User: The target is a WYL domain-containing protein from Alphaproteobacteria.

Target sequence: MDDTRLKLMEAIARKRLVTAHYNGQVLTLAPHLLFERRGDLFISALNLGKSWRSDEDPRLGHFKLDGLASIELSEDEFAPLPGFEPAPPREEDTPLLGV

Starting minibinder sequence: SEEEELRRRARELAEENPDATLEELERAFVDIFFEVKGLPPPTPEQKRNIVRFFRRIGYLPLLLEPFVEARRRELAAAAQ

Folding the sequences together gives this model.
Amino acid sequence: MDDTRLKLMEAIARKRLVTAHYNGQVLTLAPHLLFERRGDLFISALNLGKSWRSDEDPRLGHFKLDGLASIELSEDEFAPLPGFEPAPPREEDTPLLGV
Amino acid sequence: SEEEELRRRARELAEENPDATLEELERAFVDIFFEVKGLPPPTPEQKRNIVRFFRRIGYLPLLLEPFVEARRRELAAAAQ
Repeated sequence: MDDTRLKLMEAIARKRLVTAHYNGQVLTLAPHLLFERRGDLFISALNLGKSWRSDEDPRLGHFKLDGLASIELSEDEFAPLPGFEPAPPREEDTPLLGV
Repeated sequence: SEEEELRRRARELAEENPDATLEELERAFVDIFFEVKGLPPPTPEQKRNIVRFFRRIGYLPLLLEPFVEARRRELAAAAQ
């Protein structure tokens, strides 16, 4: 059983931050939504390490689960972004679990 | 282990509910999964989506469905 998928489901259910390796970097993510696109699994997540301009609202990034490694749950919790709706980025996407 | 507990609960679920539909058993198994993991209970909509997810990743086909099929086969044989 692929432990990564279950860990992300747990993190979403508990609103917990995760750390993961992505493109050779370690990210701290606040996963908001797990969704499916054409048989691939993705999360919509806030990247806490990303810098935002002072006139810019934070936005969720979309991360393919196949590109995330070494997922670990943090003890730290997050609050969902204001106004978040558990809708996937595209009409064709199927939402599976959201905050 | 949690996996052993989940397998035990899946077997009991199938054996103790011979009249339940597979869909009903799948939903009950999702409730059991969240309980065993200590996770907040899913809403009905989340539960439907999680059943679909568990079917796709093989969790339900590997952990629940074999017990359901075996139980139904046993009952059919006893009725002949």

Model: Every structure and binding outcome discussed here is a computational prediction, not a measurement.

User: True or false: a candidate with the binder mutations Ile50Phe, Arg56Glu and Tyr59Val would outperform the starting design.

Model: False, it is predicted to underperform. Originally, Ile50 in binder helix 3 rests against target Met9, Arg56 forms a salt bridge with target Glu36, and Tyr59 has no steady contact. The candidate cannot be placed reliably. Glu56 may repel Glu36, although the three effects cannot be separated. The starting design remains the template, the best so far, on which each candidate is built.

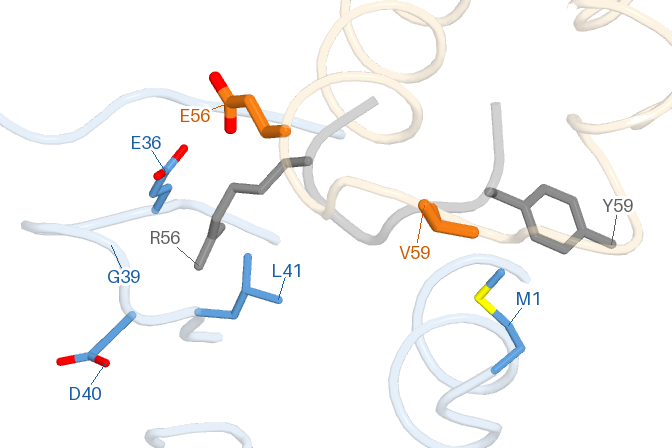
Arg56Glu and Tyr59Val overlaid on the earlier pose near target Met1, Glu36 and Gly39, with old side chains gray, new ones orange and target residues blue. Each close-up shows one of several predicted models, with close polar atoms joined by dashes; the description keeps to bonds found in a majority of the models.

User: Does Ile57Val make this a better or a worse binder?

Model: Neither; predicted binding stays comparable. Valine is one carbon smaller but still reaches target Arg5 from helix 3, which may explain the tolerance. Binder Phe54 gains target Leu6, while binder Pro40 loses target Ala13. The template keeps Ile57.

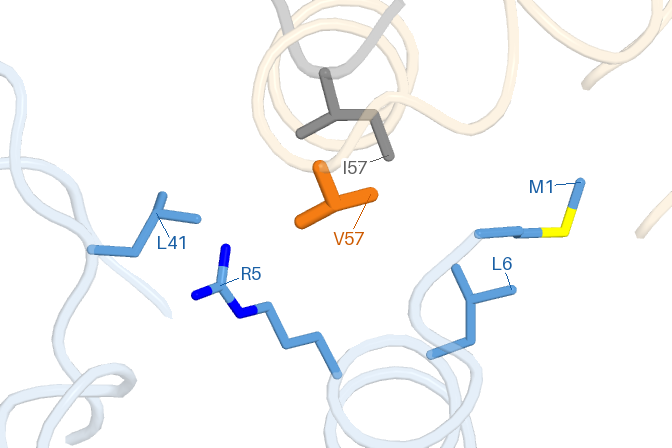
Ile57Val beside target Arg5 and Leu6.

User: Do Gly38Trp, Asn49Met and Phe53Leu undermine what the template does well?

Model: Yes, they are predicted to undermine it. In the template, the backbone of loop residue Gly38 hydrogen-bonds to target Arg14, Asn49 touches target Leu96, and Phe53 lies against target Arg5, Met9, Leu41 and Leu96. No dependable arrangement emerges for the candidate. Tryptophan could strain the loop, or leucine could underfill that largely hydrophobic patch.

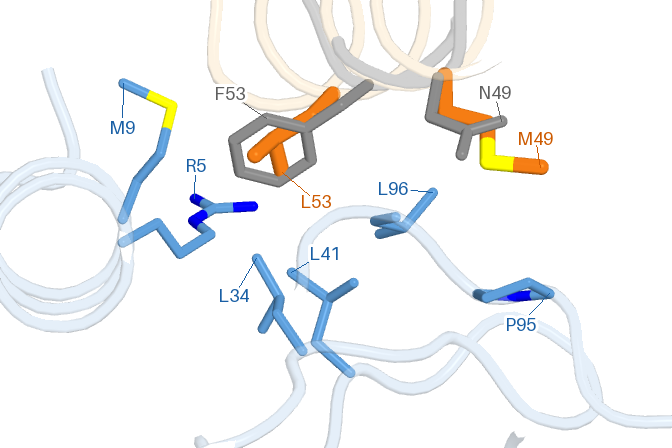
Phe53Leu and Asn49Met near target Met9, Leu41 and Leu96.

User: Should Asn49Arg with Phe53Arg and Phe67Arg be considered a downgrade?

Model: Yes, a predicted downgrade, with no clear binding position. Arg53 would bring a charge to the nonpolar target surface that phenylalanine covers, a plausible cost. Binder Phe67, in helix 4, has no steady target contact, so any effect there may be indirect. No single mutation can take the blame.

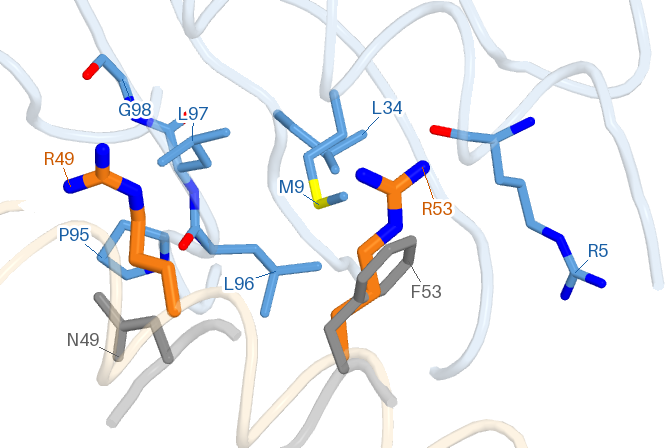
Phe53Arg and Asn49Arg overlaid on the earlier pose near target Met9, Leu34 and Leu96.

User: Does Leu39Phe leave binding unchanged?

Model: Yes, essentially unchanged in the prediction. This binder loop residue trades target Glu10 and Arg14 for Met9 and Ala13. Binder Ile50 shifts from target Met9 to Leu96, while binder Asn49 loses Leu96 and Phe53 loses Met9. The ring seems to redistribute packing without improving it, and the template keeps Leu39.

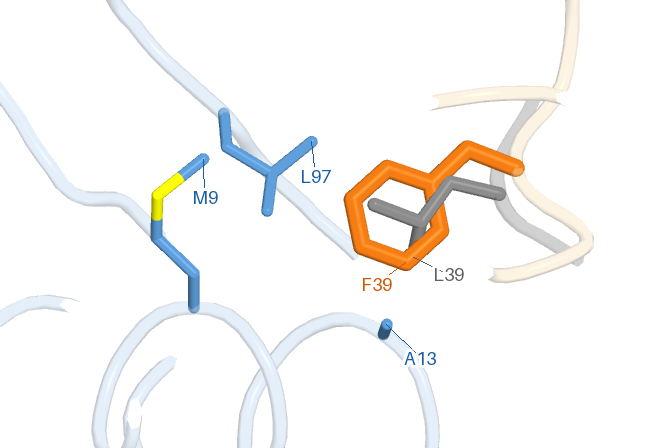
Leu39Phe near target Met9 and Ala13, with the old binder overlaid on the new pose.

User: True or false: Pro40Met would outperform the template.

Model: False, the two are predicted to tie. The loop proline touches target Ala13, whereas methionine finds no lasting partner. Elsewhere, binder Arg52 gains a salt bridge to target Glu36, and binder Phe54 and Ile57 reach target Leu6, perhaps offsetting the loss. The mutation is not kept.

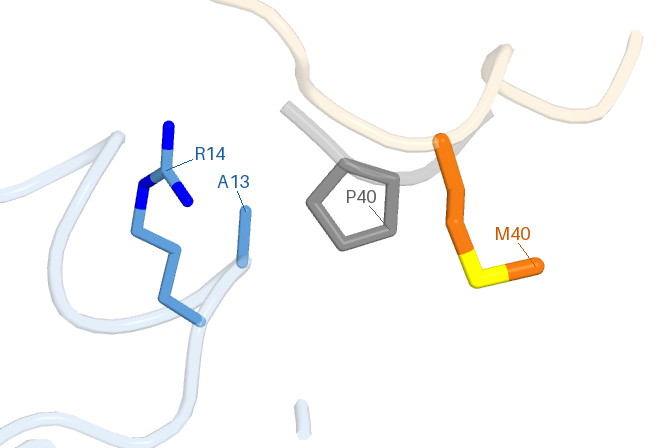
Pro40Met near target Ala13 and Arg14.

User: Do Gln46Gly, Asn49Arg and Ile57Val give a better or a worse binder?

Model: A worse one, by prediction, and its placement is uncertain. Binder Gln46 and Asn49 normally meet target strand residues Leu97 and Leu96. Since Ile57Val alone is tolerated, suspicion falls on the other two: glycine can destabilize a helix, and arginine may fit poorly against that strand.

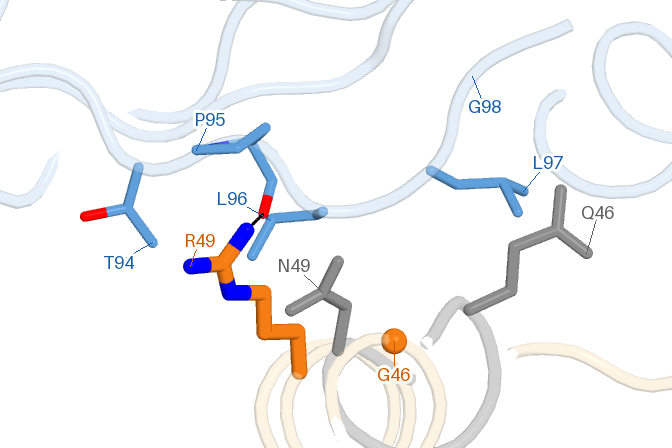
Asn49Arg and Gln46Gly beside target Thr94 through Gly98.

User: Does Phe54Met undermine the template's strengths?

Model: No, it is predicted to build on them. Phe54 in helix 3 contacts target Met9, while methionine reaches both Leu6 and Met9. Its flexible, nonpolar chain may follow the target helix better than a rigid ring. Binder Ile57 also gains Leu6, and binder Lys37 gains a salt bridge to target Glu10, although packing at target Ala13 and Gly39 is lost. This candidate becomes the template.

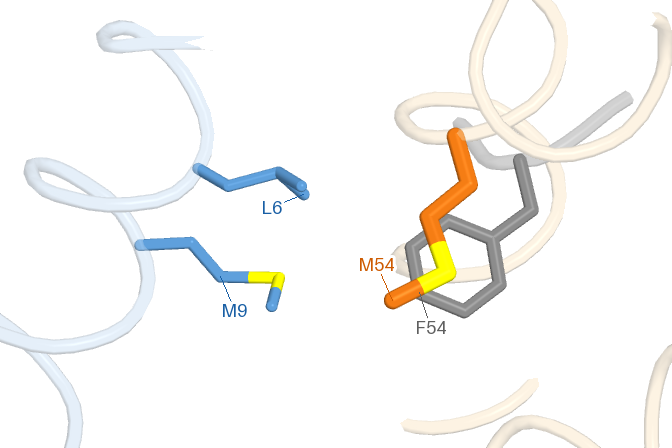
Phe54Met beside target Leu6 and Met9.

User: Is Phe53Met a downgrade from this template?

Model: Yes, a computed downgrade. Methionine retains target Met9, Leu41 and Leu96 but gives up the ring's contacts with Arg5 and Leu34. Binder Met54 and Ile57 also lose target Leu6, and binder Phe33 loses Met9. In this setting, the broader ring appears to support the surrounding packing, and the template is unchanged.

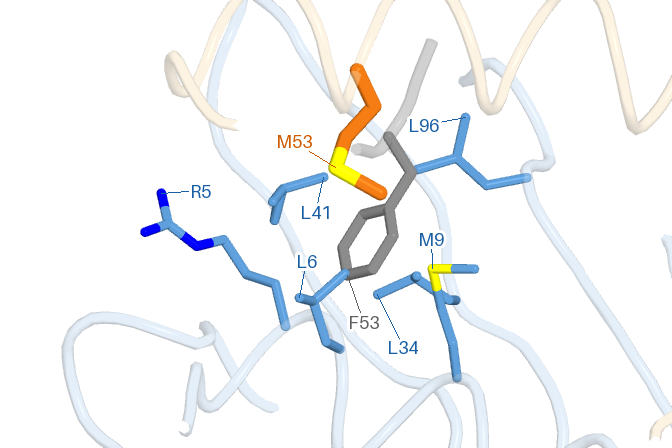
Phe53Met among target Arg5, Met9, Leu34, Leu41 and Leu96.

User: Does Lys37Thr leave binding as it is?

Model: No, predicted binding goes down. Lys37 in binder helix 2 pairs with target Glu10 and hydrogen-bonds through its backbone to target Arg14. Short, uncharged threonine cannot replace that salt bridge and is less suited to a helix. Either could explain why no convincing complex emerges.

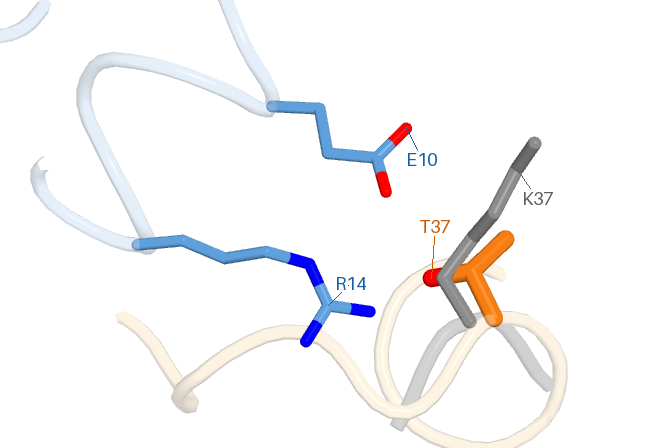
Lys37Thr overlaid on the earlier pose near target Glu10 and Arg14.

User: True or false: Glu3Tyr would bind the target better than the template does.

Model: False, it is predicted to do far worse. Glu3 in binder helix 1 has no steady target contact, and the candidate has no trustworthy placement. The contacts do not explain this large drop.

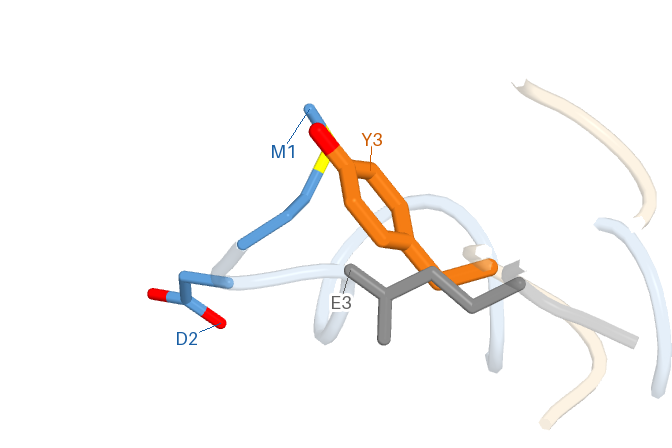
Glu3Tyr with target Met1 and Asp2.

User: Is the binder better or worse with Glu15Arg, Asn49Glu and Ile57Gly?

Model: Far worse in the prediction, with no settled binding position. Glycine removes the side chain that meets target Arg5 and Leu6 and may loosen helix 3. Glu49 would put a charge beside target Leu96, while binder Glu15 has no regular target partner. Their individual contributions are unresolved.

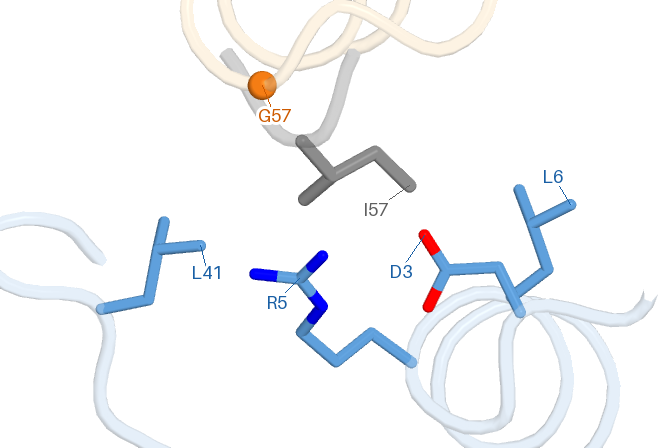
Ile57Gly overlaid on the earlier pose near target Arg5 and Leu6.

User: Do Arg52Ala, Phe53Met and Ile57Trp undermine the template?

Model: Yes, they weaken predicted binding. Ala52 loses arginine's faint contact with target Glu36 and Thr94, and Met53 misses target Arg5 and Met9. Trp57 keeps target Arg5 and Leu6 and adds Asp2, but binder Met54 loses Leu6 and binder Arg56 loses its hydrogen bond to target Gly39. Extra reach at one position apparently fails to offset the losses around it.

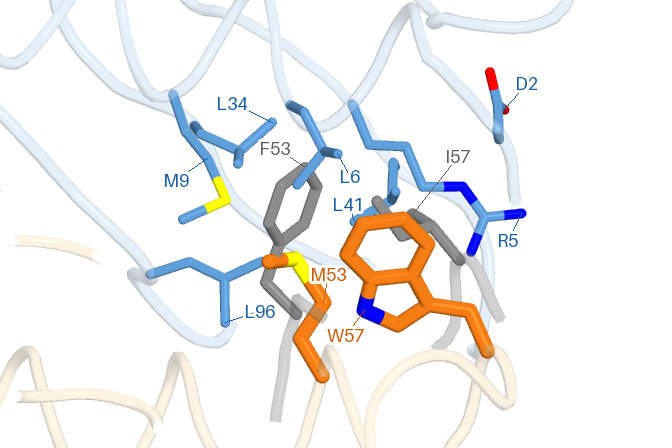
Phe53Met and Ile57Trp near target Asp2, Arg5, Leu6 and Leu41.

User: Should Gln46Ala count as a downgrade?

Model: Yes, it is modelled as one. Gln46 in helix 3 only grazes target Leu97 and Gly98, yet the alanine candidate cannot be positioned with confidence. Alanine suits helices, so glutamine's length or polarity may matter, though such light contacts explain little.

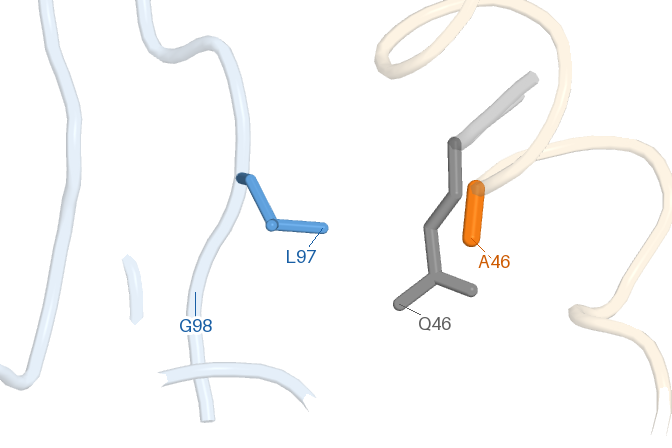
Gln46Ala beside target Leu97 and Gly98.

User: Is binding unchanged by Phe33Tyr?

Model: No, predicted binding goes up. Both rings lie against target Met9 from binder helix 2, and the added hydroxyl shows no new hydrogen bond to the target. Binder Lys37 even loses its salt bridge to target Glu10, and binder Met54 loses Met9, so the contacts leave the gain unexplained. Phe33Tyr joins Phe54Met in the template.

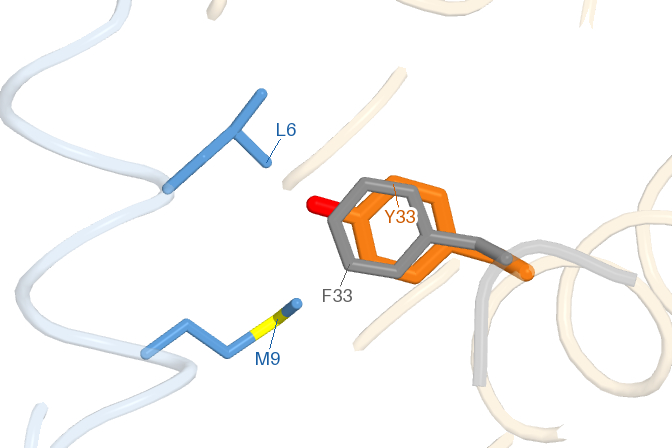
Phe33Tyr near target Leu6 and Met9.

User: True or false: Arg52Lys would outperform this template.

Model: False, it is expected to underperform. Both residues form a salt bridge from helix 3 to target Glu36. Binder Met54 regains target Met9, while binder Leu62 loses target Met1. Charge alone seems insufficient here; arginine's broader charged group may offer better geometry. Arg52 stays.

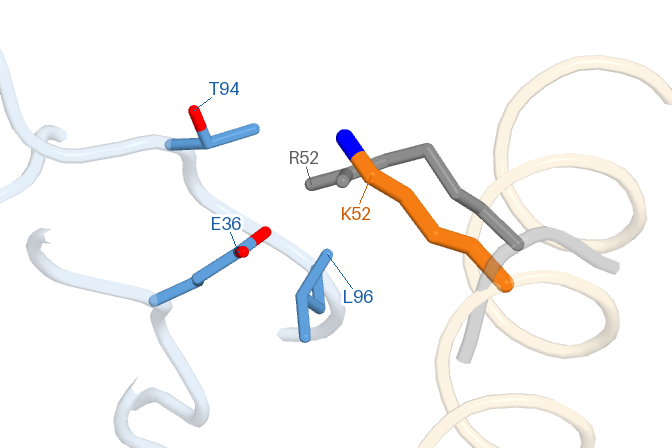
Arg52Lys near target Glu36, Thr94 and Leu96.

User: Do Gln46His, Phe53Arg and Ile57Met make a better or a worse binder?

Model: A far worse one, as computed, with no reliable fit to the target. All three alter helix 3, where Gln46 skims the target strand, Phe53 covers the leucine-rich patch and Ile57 meets target Arg5 and Leu6. Burying a charge at binder position 53 is again a likely cost, but it is not isolated here.

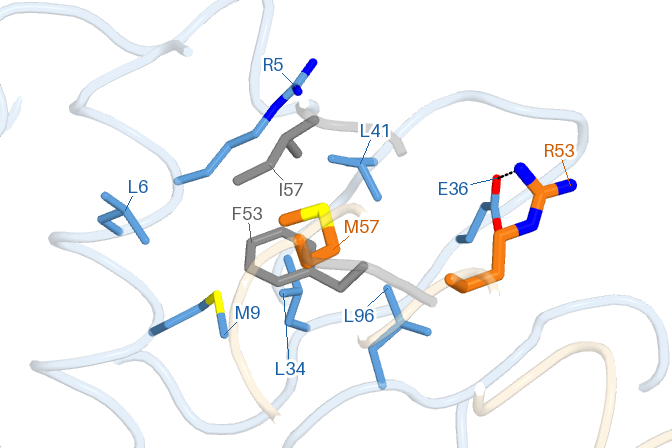
Phe53Arg and Ile57Met near target Arg5, Leu6, Leu41 and Leu96.

User: Does Phe53Val undermine what the template achieves?

Model: Yes, severely, according to the prediction. Binder Phe53 spans target Arg5, Met9, Leu34, Leu41 and Leu96, whereas the valine candidate has no well-defined placement. Valine is probably too short, and its branching near the backbone is less favorable in a helix. Being hydrophobic does not seem to be enough.

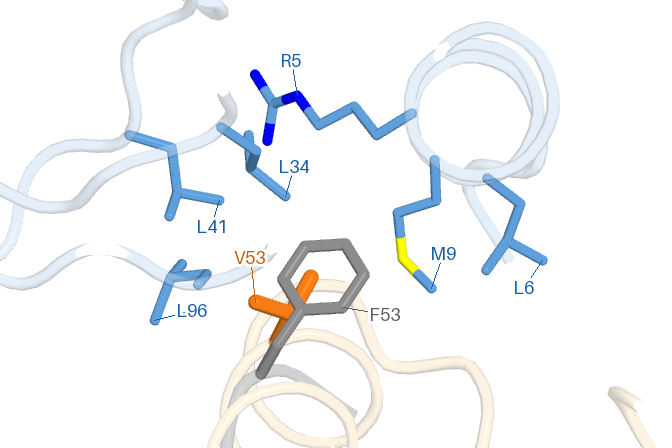
Phe53Val among target Met9, Leu34, Leu41 and Leu96.

User: Is the candidate with Val51Ala, Phe53Met and Arg71Tyr a downgrade?

Model: No, a predicted upgrade, and it becomes the template. Met53 keeps only target Leu41 and Leu96, but binder Phe34, Asn49 and Ile50 gain target Leu97, Thr94 and Leu96, respectively. Binder positions 51 in helix 3 and 71 in helix 4 have no steady target contact before or after; they may adjust how the helices settle against the target strand. Phe53Met alone does worse in an earlier template lacking Tyr33, so its effect may depend on context, and none of the three earns sole credit.

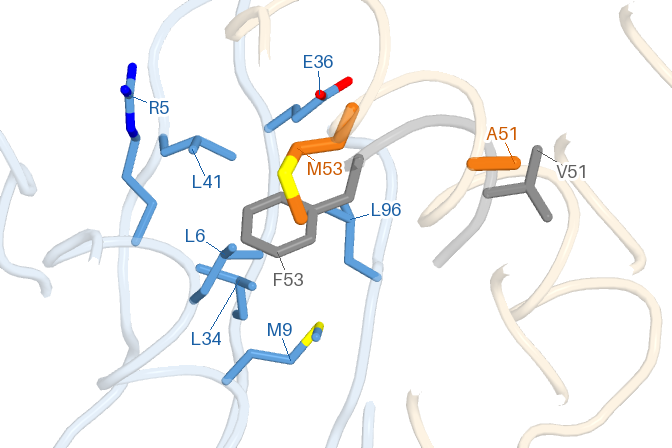
Phe53Met and Val51Ala with target Met9, Leu41 and Leu96.

User: Which design is best overall?

Model: That candidate, carrying Phe33Tyr, Val51Ala, Phe53Met, Phe54Met and Arg71Tyr. It is predicted to bind far better than the starting design, and its interface is modelled with confidence.

Final sequence: SEEEELRRRARELAEENPDATLEELERAFVDIYFEVKGLPPPTPEQKRNIARMMRRIGYLPLLLEPFVEAYRRELAAAAQ

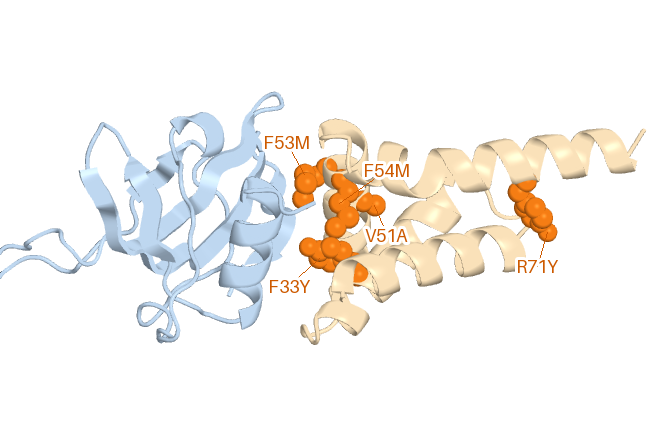
The final complex, with the target pale blue, the binder pale orange and side chains that differ from the start as orange spheres.

User: What does this target want from a binder?

Model: The predictions favor a nonpolar face that covers both the target helix bearing Leu6 and Met9 and the strand residues Leu41, Leu96 and Leu97. Binder helix 3 supplies much of it through Ile50, Met53, Met54 and Ile57, with aromatic Tyr33 and Phe34 joining from helix 2. Position 53 calls for a large nonpolar side chain, phenylalanine or methionine depending on its surroundings. Methionine is preferred to phenylalanine at 54, as is tyrosine at 33, while 57 tolerates valine in the starting design.

Around that face, the predictions favor keeping the polar contacts. Binder Arg56 pairs with target Glu36 and hydrogen-bonds to the backbone of target Gly39, binder Asn49 bonds to the backbone of target Pro95, and the backbone of binder Lys37 meets target Arg14. Binder loop positions 39 and 40 allow some variation.

They disfavor valine at binder position 53, threonine at 37, alanine at 46 and lysine at 52, along with combinations that put charges at 49 or 53 or glycine into helix 3. Positions without steady target contacts also need care, as the large predicted loss with Glu3Tyr shows.